Mutational study of a minibinder against an archaeal metal-binding protein

Target, a metal-binding protein from Archaea: MKKYKSLYTILEMGKARTMQKDELIQLHTFLYQIRSQLEQICENNGFDHSSYEKLEITPYQIHKSKREHKLAVFTLSKDIAEILSDNNDDPSLEKIANRLNQMAIRFMTEKEKENHRL

Starting binder, 70 residues: NPPPPSPATRRRLVRRLVRLIRRFGQLIIFILDQEEKPDGDDPEIEIAVFIAFASLGRTFRQIRKVIAQQ

This is the structural model for those sequences.
Amino acid sequence: MKKYKSLYTILEMGKARTMQKDELIQLHTFLYQIRSQLEQICENNGFDHSSYEKLEITPYQIHKSKREHKLAVFTLSKDIAEILSDNNDDPSLEKIANRLNQMAIRFMTEKEKENHRL
Amino acid sequence: NPPPPSPATRRRLVRRLVRLIRRFGQLIIFILDQEEKPDGDDPEIEIAVFIAFASLGRTFRQIRKVIAQQ
């Protein structure tokens, strides 16, 4: 009975524990779809002029670097968490949004920091 | 033509989504923070990252289900 992946398979996935670029783009795409659904569900224009919109990095720009897609993932996740926090008065989600913003800043170049004022 | 969801139904769906996004955000922060900070020589950290990747996949599927119910 092989109900679980072998320990070797799990350890092999650990050797690739860094998220590959194609996986990161899939994650970016998924968050992009969540954002679109939230705009309809919450009737919220809070994504206009958002930090994510200012980056001008979309999942369809597959030529952009892994760093740029990581930056987009953290920034988009932060925006989603902020919108949900505001709509639900959830302090723990607010803390997660702040941490996501800190992670986004770690991936920014100095030029990007100047342009976006995160 | 089906009627739009009631305000109570919308609030219930949003609360479910909040819980899932909170878990998702925690998992993403953990995975990518460990990728950038650990020296990579601690096997307990490597195993924890493995488990977080598996949990991330499960959380993705749950978020998709909540969105599809909209």

The target site was mostly helical, with a hydrophobic surface that included Phe30, Ile34, Ile41, Phe74, Leu93 and Leu100. It also took in the Lys15 to Met19 loop and charged residues such as Lys70, Asp90 and Arg106. The two-helix starting binder, which could not be placed reliably on the target, served as the first lead. All structures and effects were computed, and none was measured experimentally. Mutations always refer to the binder.

1. Asp33 to Leu with Glu35 to Asp was predicted to bind worse than the starting design. The pair removed one charge from the first helix and shortened a nearby acidic side chain. Neither design had a dependable pose, so contacts could not explain the result.

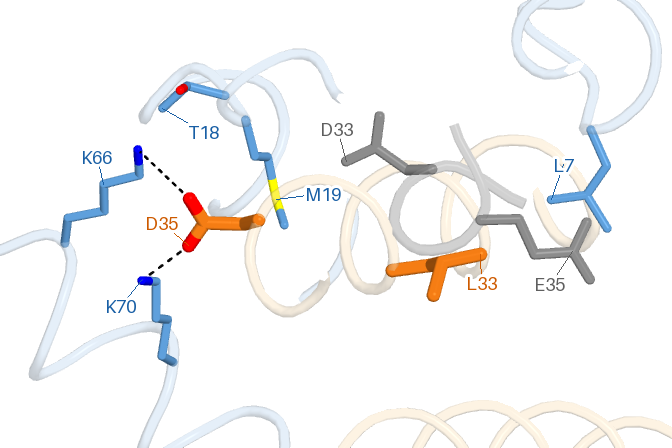
Asp33 to Leu and Glu35 to Asp near target Thr18, Lys66 and Lys70, with old side chains gray, new ones orange and target residues blue. Throughout, dashed lines are the polar contacts of just the one model drawn; the text follows the consensus of the predictions, so the two can differ.

2. Ile67 to Val, in the second helix, was expected to reduce affinity. Valine offers less hydrophobic surface, but the binding mode remained uncertain and no lost contact could be identified.

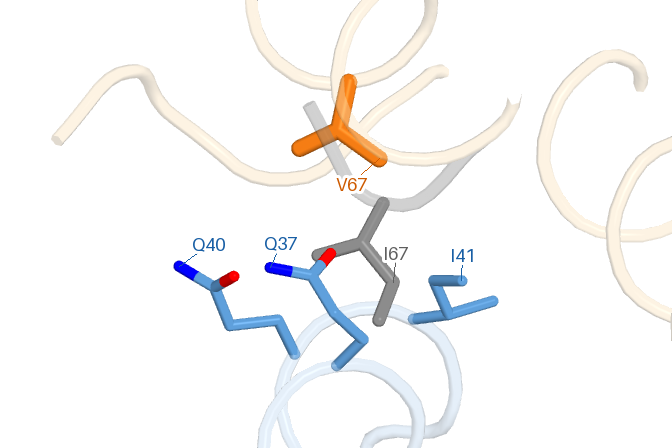
Ile67 to Val beside target Gln37, Gln40 and Ile41.

3. Arg22 to Lys with Ile67 to Phe was predicted to improve binding greatly, and this mutant became the current lead. It had a well-defined pose, in which Lys22 formed a salt bridge with target Asp90, hydrogen-bonded to Ser92 and lay against Leu93 and Ile96. Phe67 rested on target Ile34, Gln37 and Ile41, a largely nonpolar patch suited to an aromatic ring. Neither mutation could be credited alone.

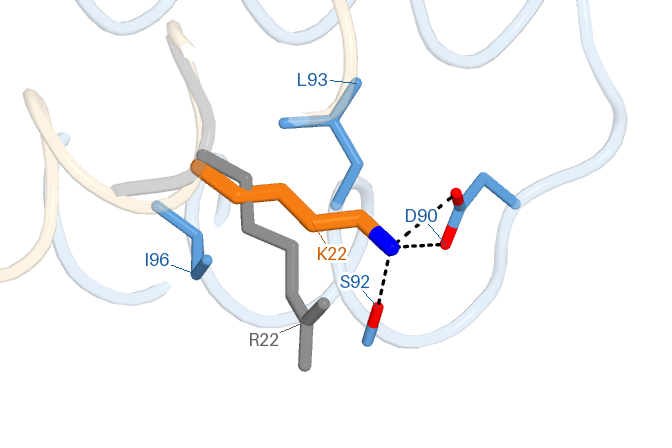
Arg22 to Lys among target Asp90, Ser92, Leu93 and Ile96.

4. Leu13 to Pro with Ile29 to Ala was predicted to be strongly deleterious. In the current lead, Leu13 touched target Ile41, while Ile29 packed against target Arg99 and Leu100. The mutant had no reliable pose. Proline may have distorted the first helix, alanine may have left a cavity, or both.

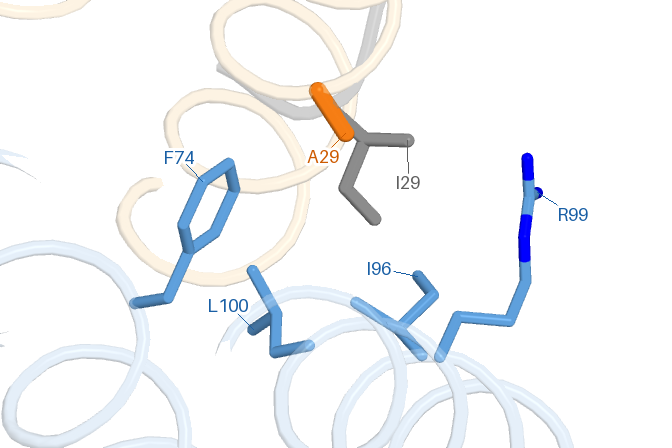
Ile29 to Ala with target Phe74, Ile96, Arg99 and Leu100.

5. Phe53 to Tyr with Phe67 to Tyr was expected to reduce affinity sharply. Phe53 had lain along target Arg17, Thr18 and Met19, and Phe67 on the patch around target Ile34. With both rings hydroxylated, the binder could no longer be placed with confidence. Burying a hydroxyl without a partner is costly, which might apply at either position.

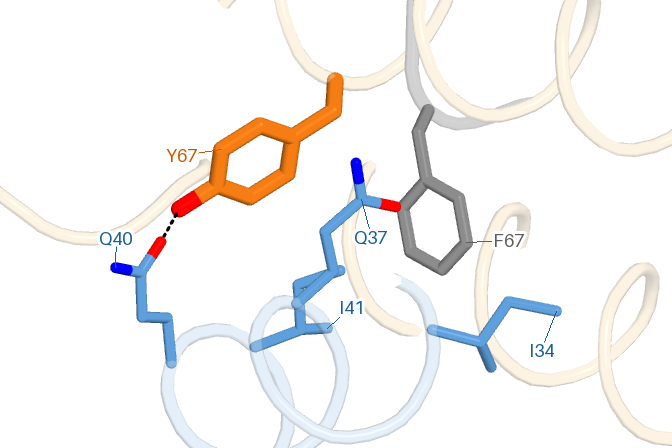
Phe67 to Tyr beside target Ile34, Gln37 and Ile41.

6. The Ile29 to Lys mutant was predicted to bind far worse. Lysine kept the contact with target Arg99 but lost Leu100, and the binder shifted, breaking the hydrogen bond from its Lys22 to target Ser92. A positive charge probably fitted poorly beside an arginine and a leucine.

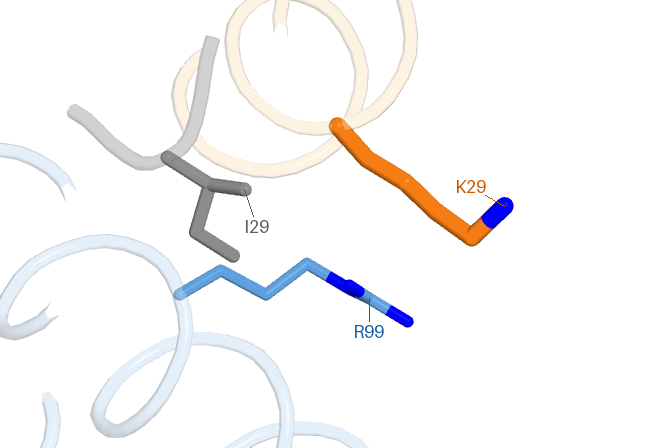
Ile29 to Lys next to target Arg99.

7. Phe50 to Glu was expected to enhance affinity greatly and was carried into the current lead. Phenylalanine had reached from the second helix to target Leu7 and Ile10, whereas glutamate lay against target Arg17. Binder Val49 also gained target Ala16, and binder Val14 gained target Asn87. Replacing the ring with a polar side chain may have let the helix settle against the target loop.

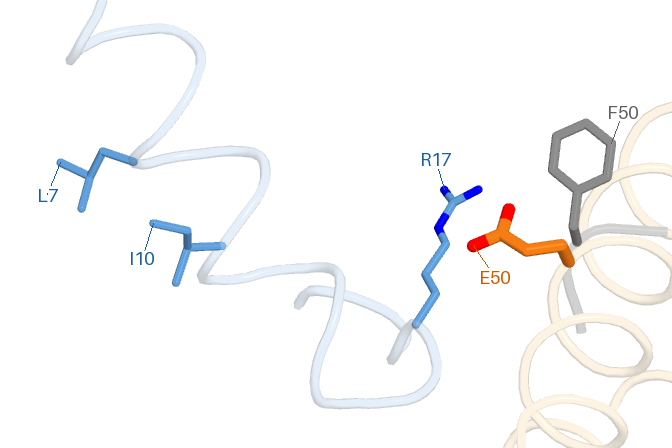
Phe50 to Glu with target Leu7, Ile10 and Arg17.

8. Val14 to Arg was predicted to impair binding severely. This first-helix position exchanged target Asn87 for Asn88. Binder Glu36 gained a salt bridge to target Arg106, but binder Arg10, Val18 and Ile21 lost their packing with target Ile41, Leu93 and Ala81, respectively. The long, charged side chain may have pried this end of the helix away.

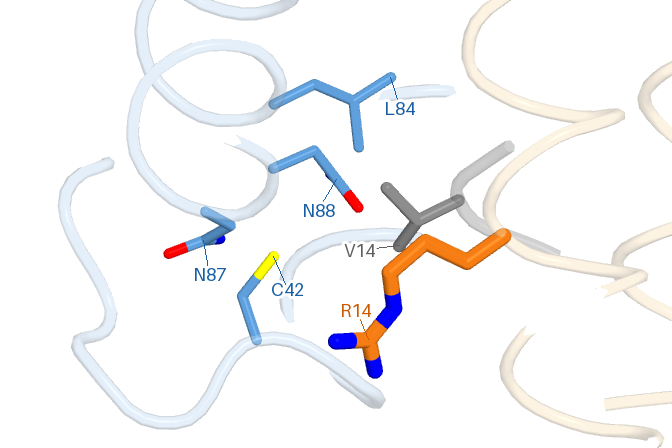
Val14 to Arg near target Leu84, Asn87 and Asn88.

9. For Asp41 to Leu, in the loop between the helices, the prediction was much worse binding. Aspartate had only grazed target Gly14, while leucine met target Arg106 and Phe107 in a different overall pose. An exposed hydrophobic residue may have favored a poorer arrangement.

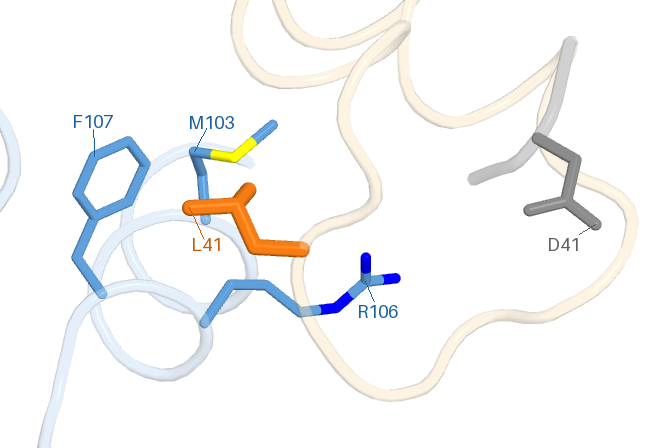
Asp41 to Leu with target Met103, Arg106 and Phe107.

10. Phe60 to Gln with Gln70 to Leu was predicted to be beneficial, and both joined the current lead. Position 60 stayed against target Phe30. At the C-terminus, where glutamine had lacked a stable partner, Leu70 reached target Ile41, and nearby Phe67 added target Leu38. This extra hydrophobic packing may have outweighed contacts lost along the first helix, although neither mutation was tested separately.

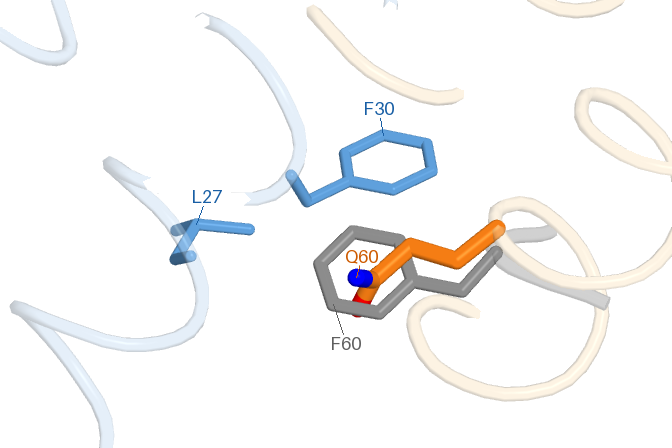
Phe60 to Gln beside target Leu27 and Phe30.

11. Asp41 to Ser was predicted to be neutral and was not kept. Like aspartate, serine only brushed target Gly14, suggesting that the negative charge contributed little.

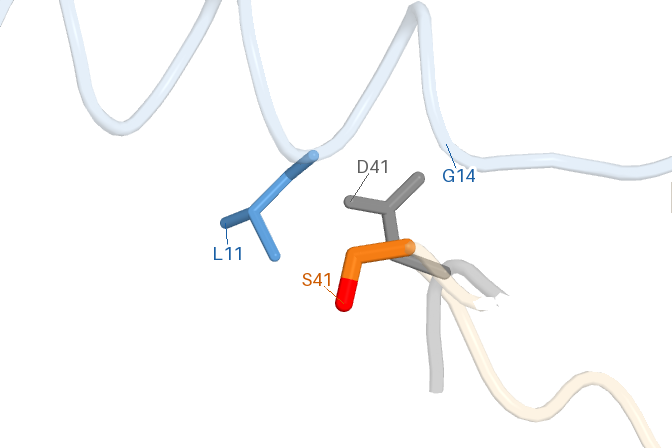
Asp41 to Ser near target Leu11 and Gly14.

12. Asp33 to Val with Val49 to Phe was expected to reduce affinity. Position 33 lost its salt bridge to target Arg106 and most of its contact with Met103. Position 49 stayed on target Arg17 but traded Ala16 for Thr18, while binder Glu50 lost its packing against that arginine. Either the missing charge or crowding at the loop could have been responsible.

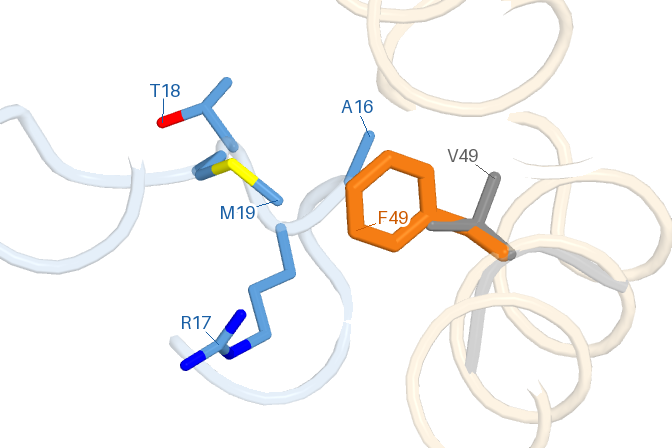
Val49 to Phe along target Ala16, Arg17, Thr18 and Met19.

13. Glu46 to Asn with Glu50 to Asn left predicted binding about the same, and the current lead stood. Asn46 hydrogen-bonded to the backbone of target Ala16, while Asn50 gave up the salt bridge that Glu50 made with target Arg17 in the current lead. Either these changes offset each other, or the earlier gain at position 50 owed more to removing phenylalanine than to adding charge.

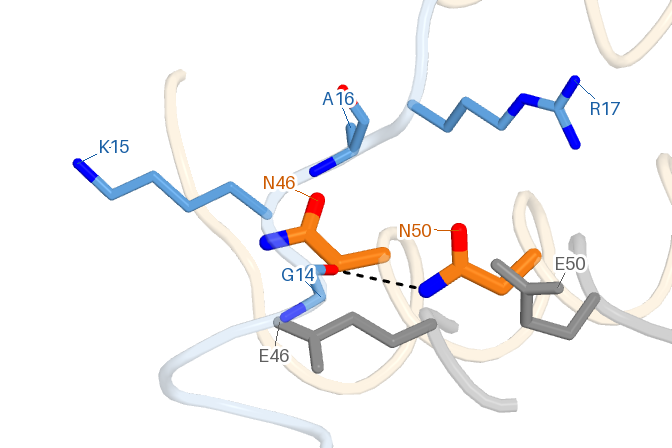
Glu46 to Asn and Glu50 to Asn along target Gly14 through Arg17.

14. Phe67 to Met was predicted to be neutral and was not adopted. Methionine retained target Gln37 and Leu38 but lost Ile34 and Ile41. A long, flexible hydrophobic side chain apparently served about as well as the ring.

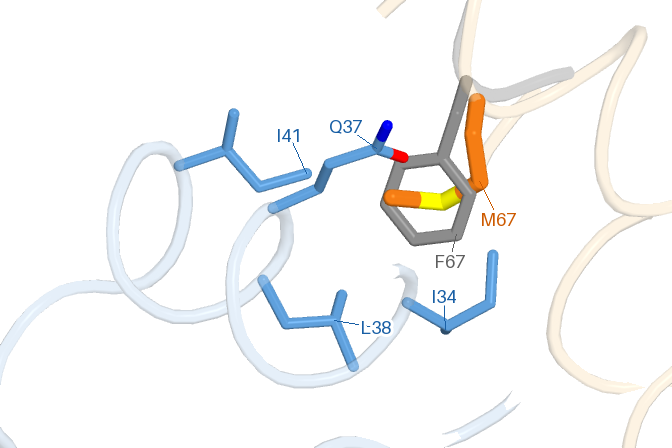
Phe67 to Met among target Ile34, Gln37, Leu38 and Ile41.

15. Gln60 to Glu was expected to leave affinity essentially unchanged and was set aside. Both side chains, similar in shape, lay against target Phe30. Elsewhere, binder Ile28 exchanged target Leu100 for Leu27 and Val73, and so still had hydrophobic partners.

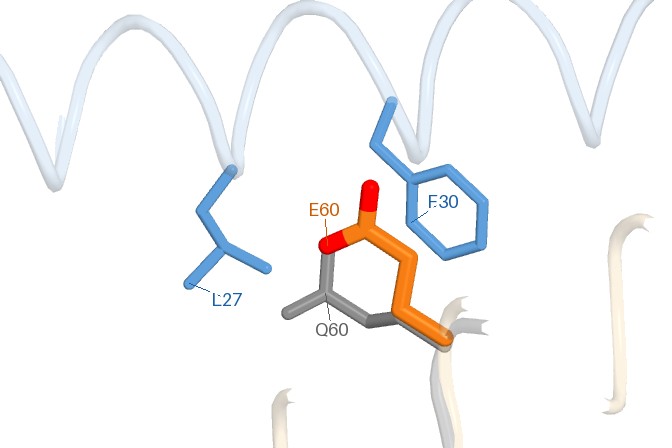
Gln60 to Glu beside target Leu27 and Phe30.

16. Combining Asp41 to Pro with Gln60 to Glu was also predicted to be neutral, so neither was retained. Proline made no lasting target contact, and Glu60 again met target Phe30. The binder loop seemed to tolerate a more rigid residue here.

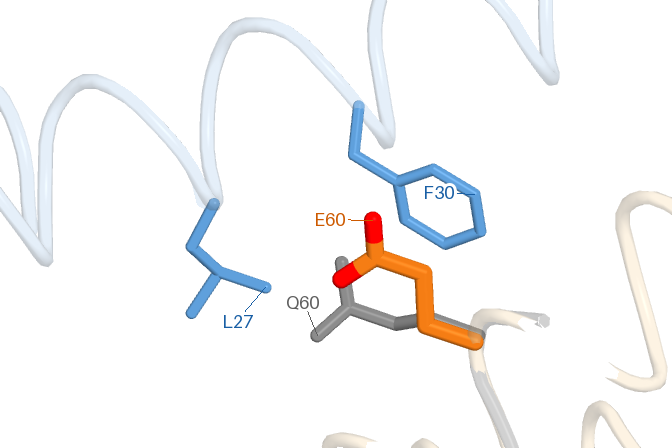
Gln60 to Glu in the double mutant, with target Leu27 and Phe30.

17. The mutant carrying Arg10 to Trp and Lys22 to Leu was predicted to bind about as well as the current lead, which it did not replace. Trp10 traded a hydrogen bond to the backbone of target Ile41 for packing against Ile41 and Cys42. Leu22 gave up the polar links to target Asp90 and Ser92 and met Ile96, Arg99 and Leu100. Binder Arg15 took over the salt bridge to target Asp90, which may have compensated.

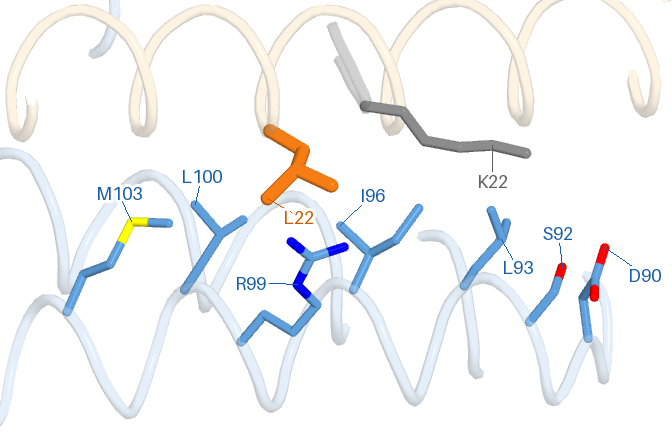
Lys22 to Leu with target Asp90, Ser92, Ile96, Arg99 and Leu100.

18. Val14 to Gln with Leu70 to Val had little effect on expected affinity and was not kept. Val14 had scarcely reached target Asn88, whereas Gln14 hydrogen-bonded to it and to the backbone of target Ile41. Val70 kept target Ile41 and added Gln40. The new hydrogen bonds may only have repaid the cost of displacing water.

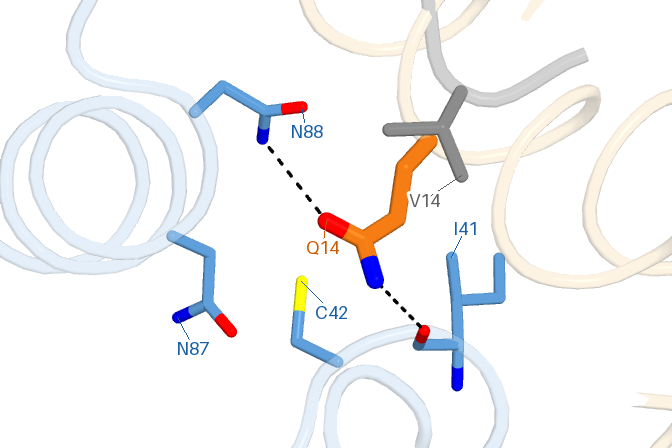
Val14 to Gln near target Ile41, Cys42 and Asn88.

19. Glu46 to Val was predicted to be neutral, leaving the current lead in place. Valine kept target Lys15 and Ala16 and exchanged Gly14 for Ile10, while binder Gly40 gained a backbone hydrogen bond to target Ala16. The charge at position 46 appeared dispensable.

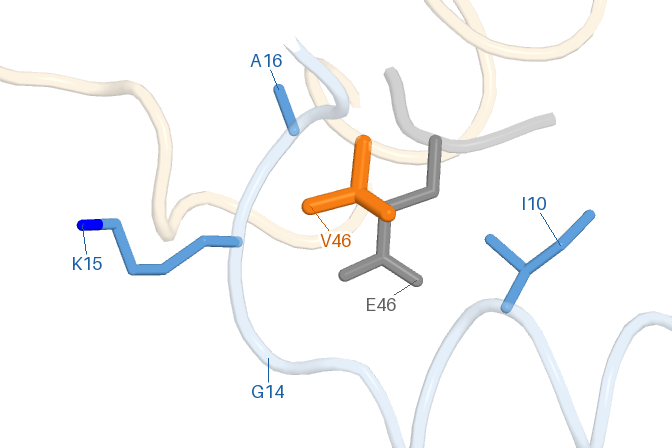
Glu46 to Val with target Ile10, Gly14, Lys15 and Ala16.

Mutant 10 was the best design overall and was predicted to bind far better than the start, with a confidently modelled interface. It carried Arg22 to Lys, Phe50 to Glu, Phe60 to Gln, Ile67 to Phe and Gln70 to Leu.

Final binder: NPPPPSPATRRRLVRRLVRLIKRFGQLIIFILDQEEKPDGDDPEIEIAVEIAFASLGRTQRQIRKVFAQL

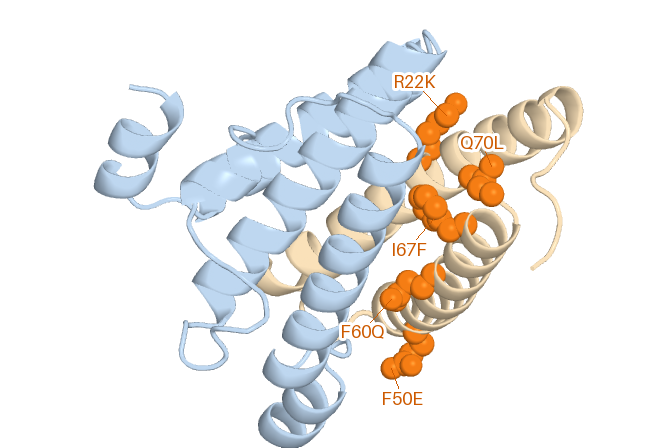
The final complex, with the target pale blue, the binder pale orange and side chains that differ from the start as orange spheres.

For this target, the predictions favored a hydrophobic binder face edged with polar residues. On the first helix, Ile21, Phe24, Ile28, Ile29 and Leu32 supplied the modelled core, with Ile29 against target Leu100 strongly preferred to lysine. Binder Asp33, Glu35 and Glu36 paired with the basic patch of target Lys66, Lys70 and Arg106, while a positive side chain at binder position 22 or 15 met target Asp90. In the second half of the binder, the predictions favored phenylalanine or methionine at 67, an aliphatic residue at 70, and Phe53 with a polar residue at 50 beside target Arg17. Positions 46 and 60 were more tolerant.

The predictions argued against arginine at binder position 14, lysine at 29 and leucine at 41. Proline at 13, alanine at 29, hydrophobic residues at 33, aspartate at 35, phenylalanine at 49 and tyrosine at 53 and 67 were also disfavored, but only in paired mutations, so their individual effects remained unresolved.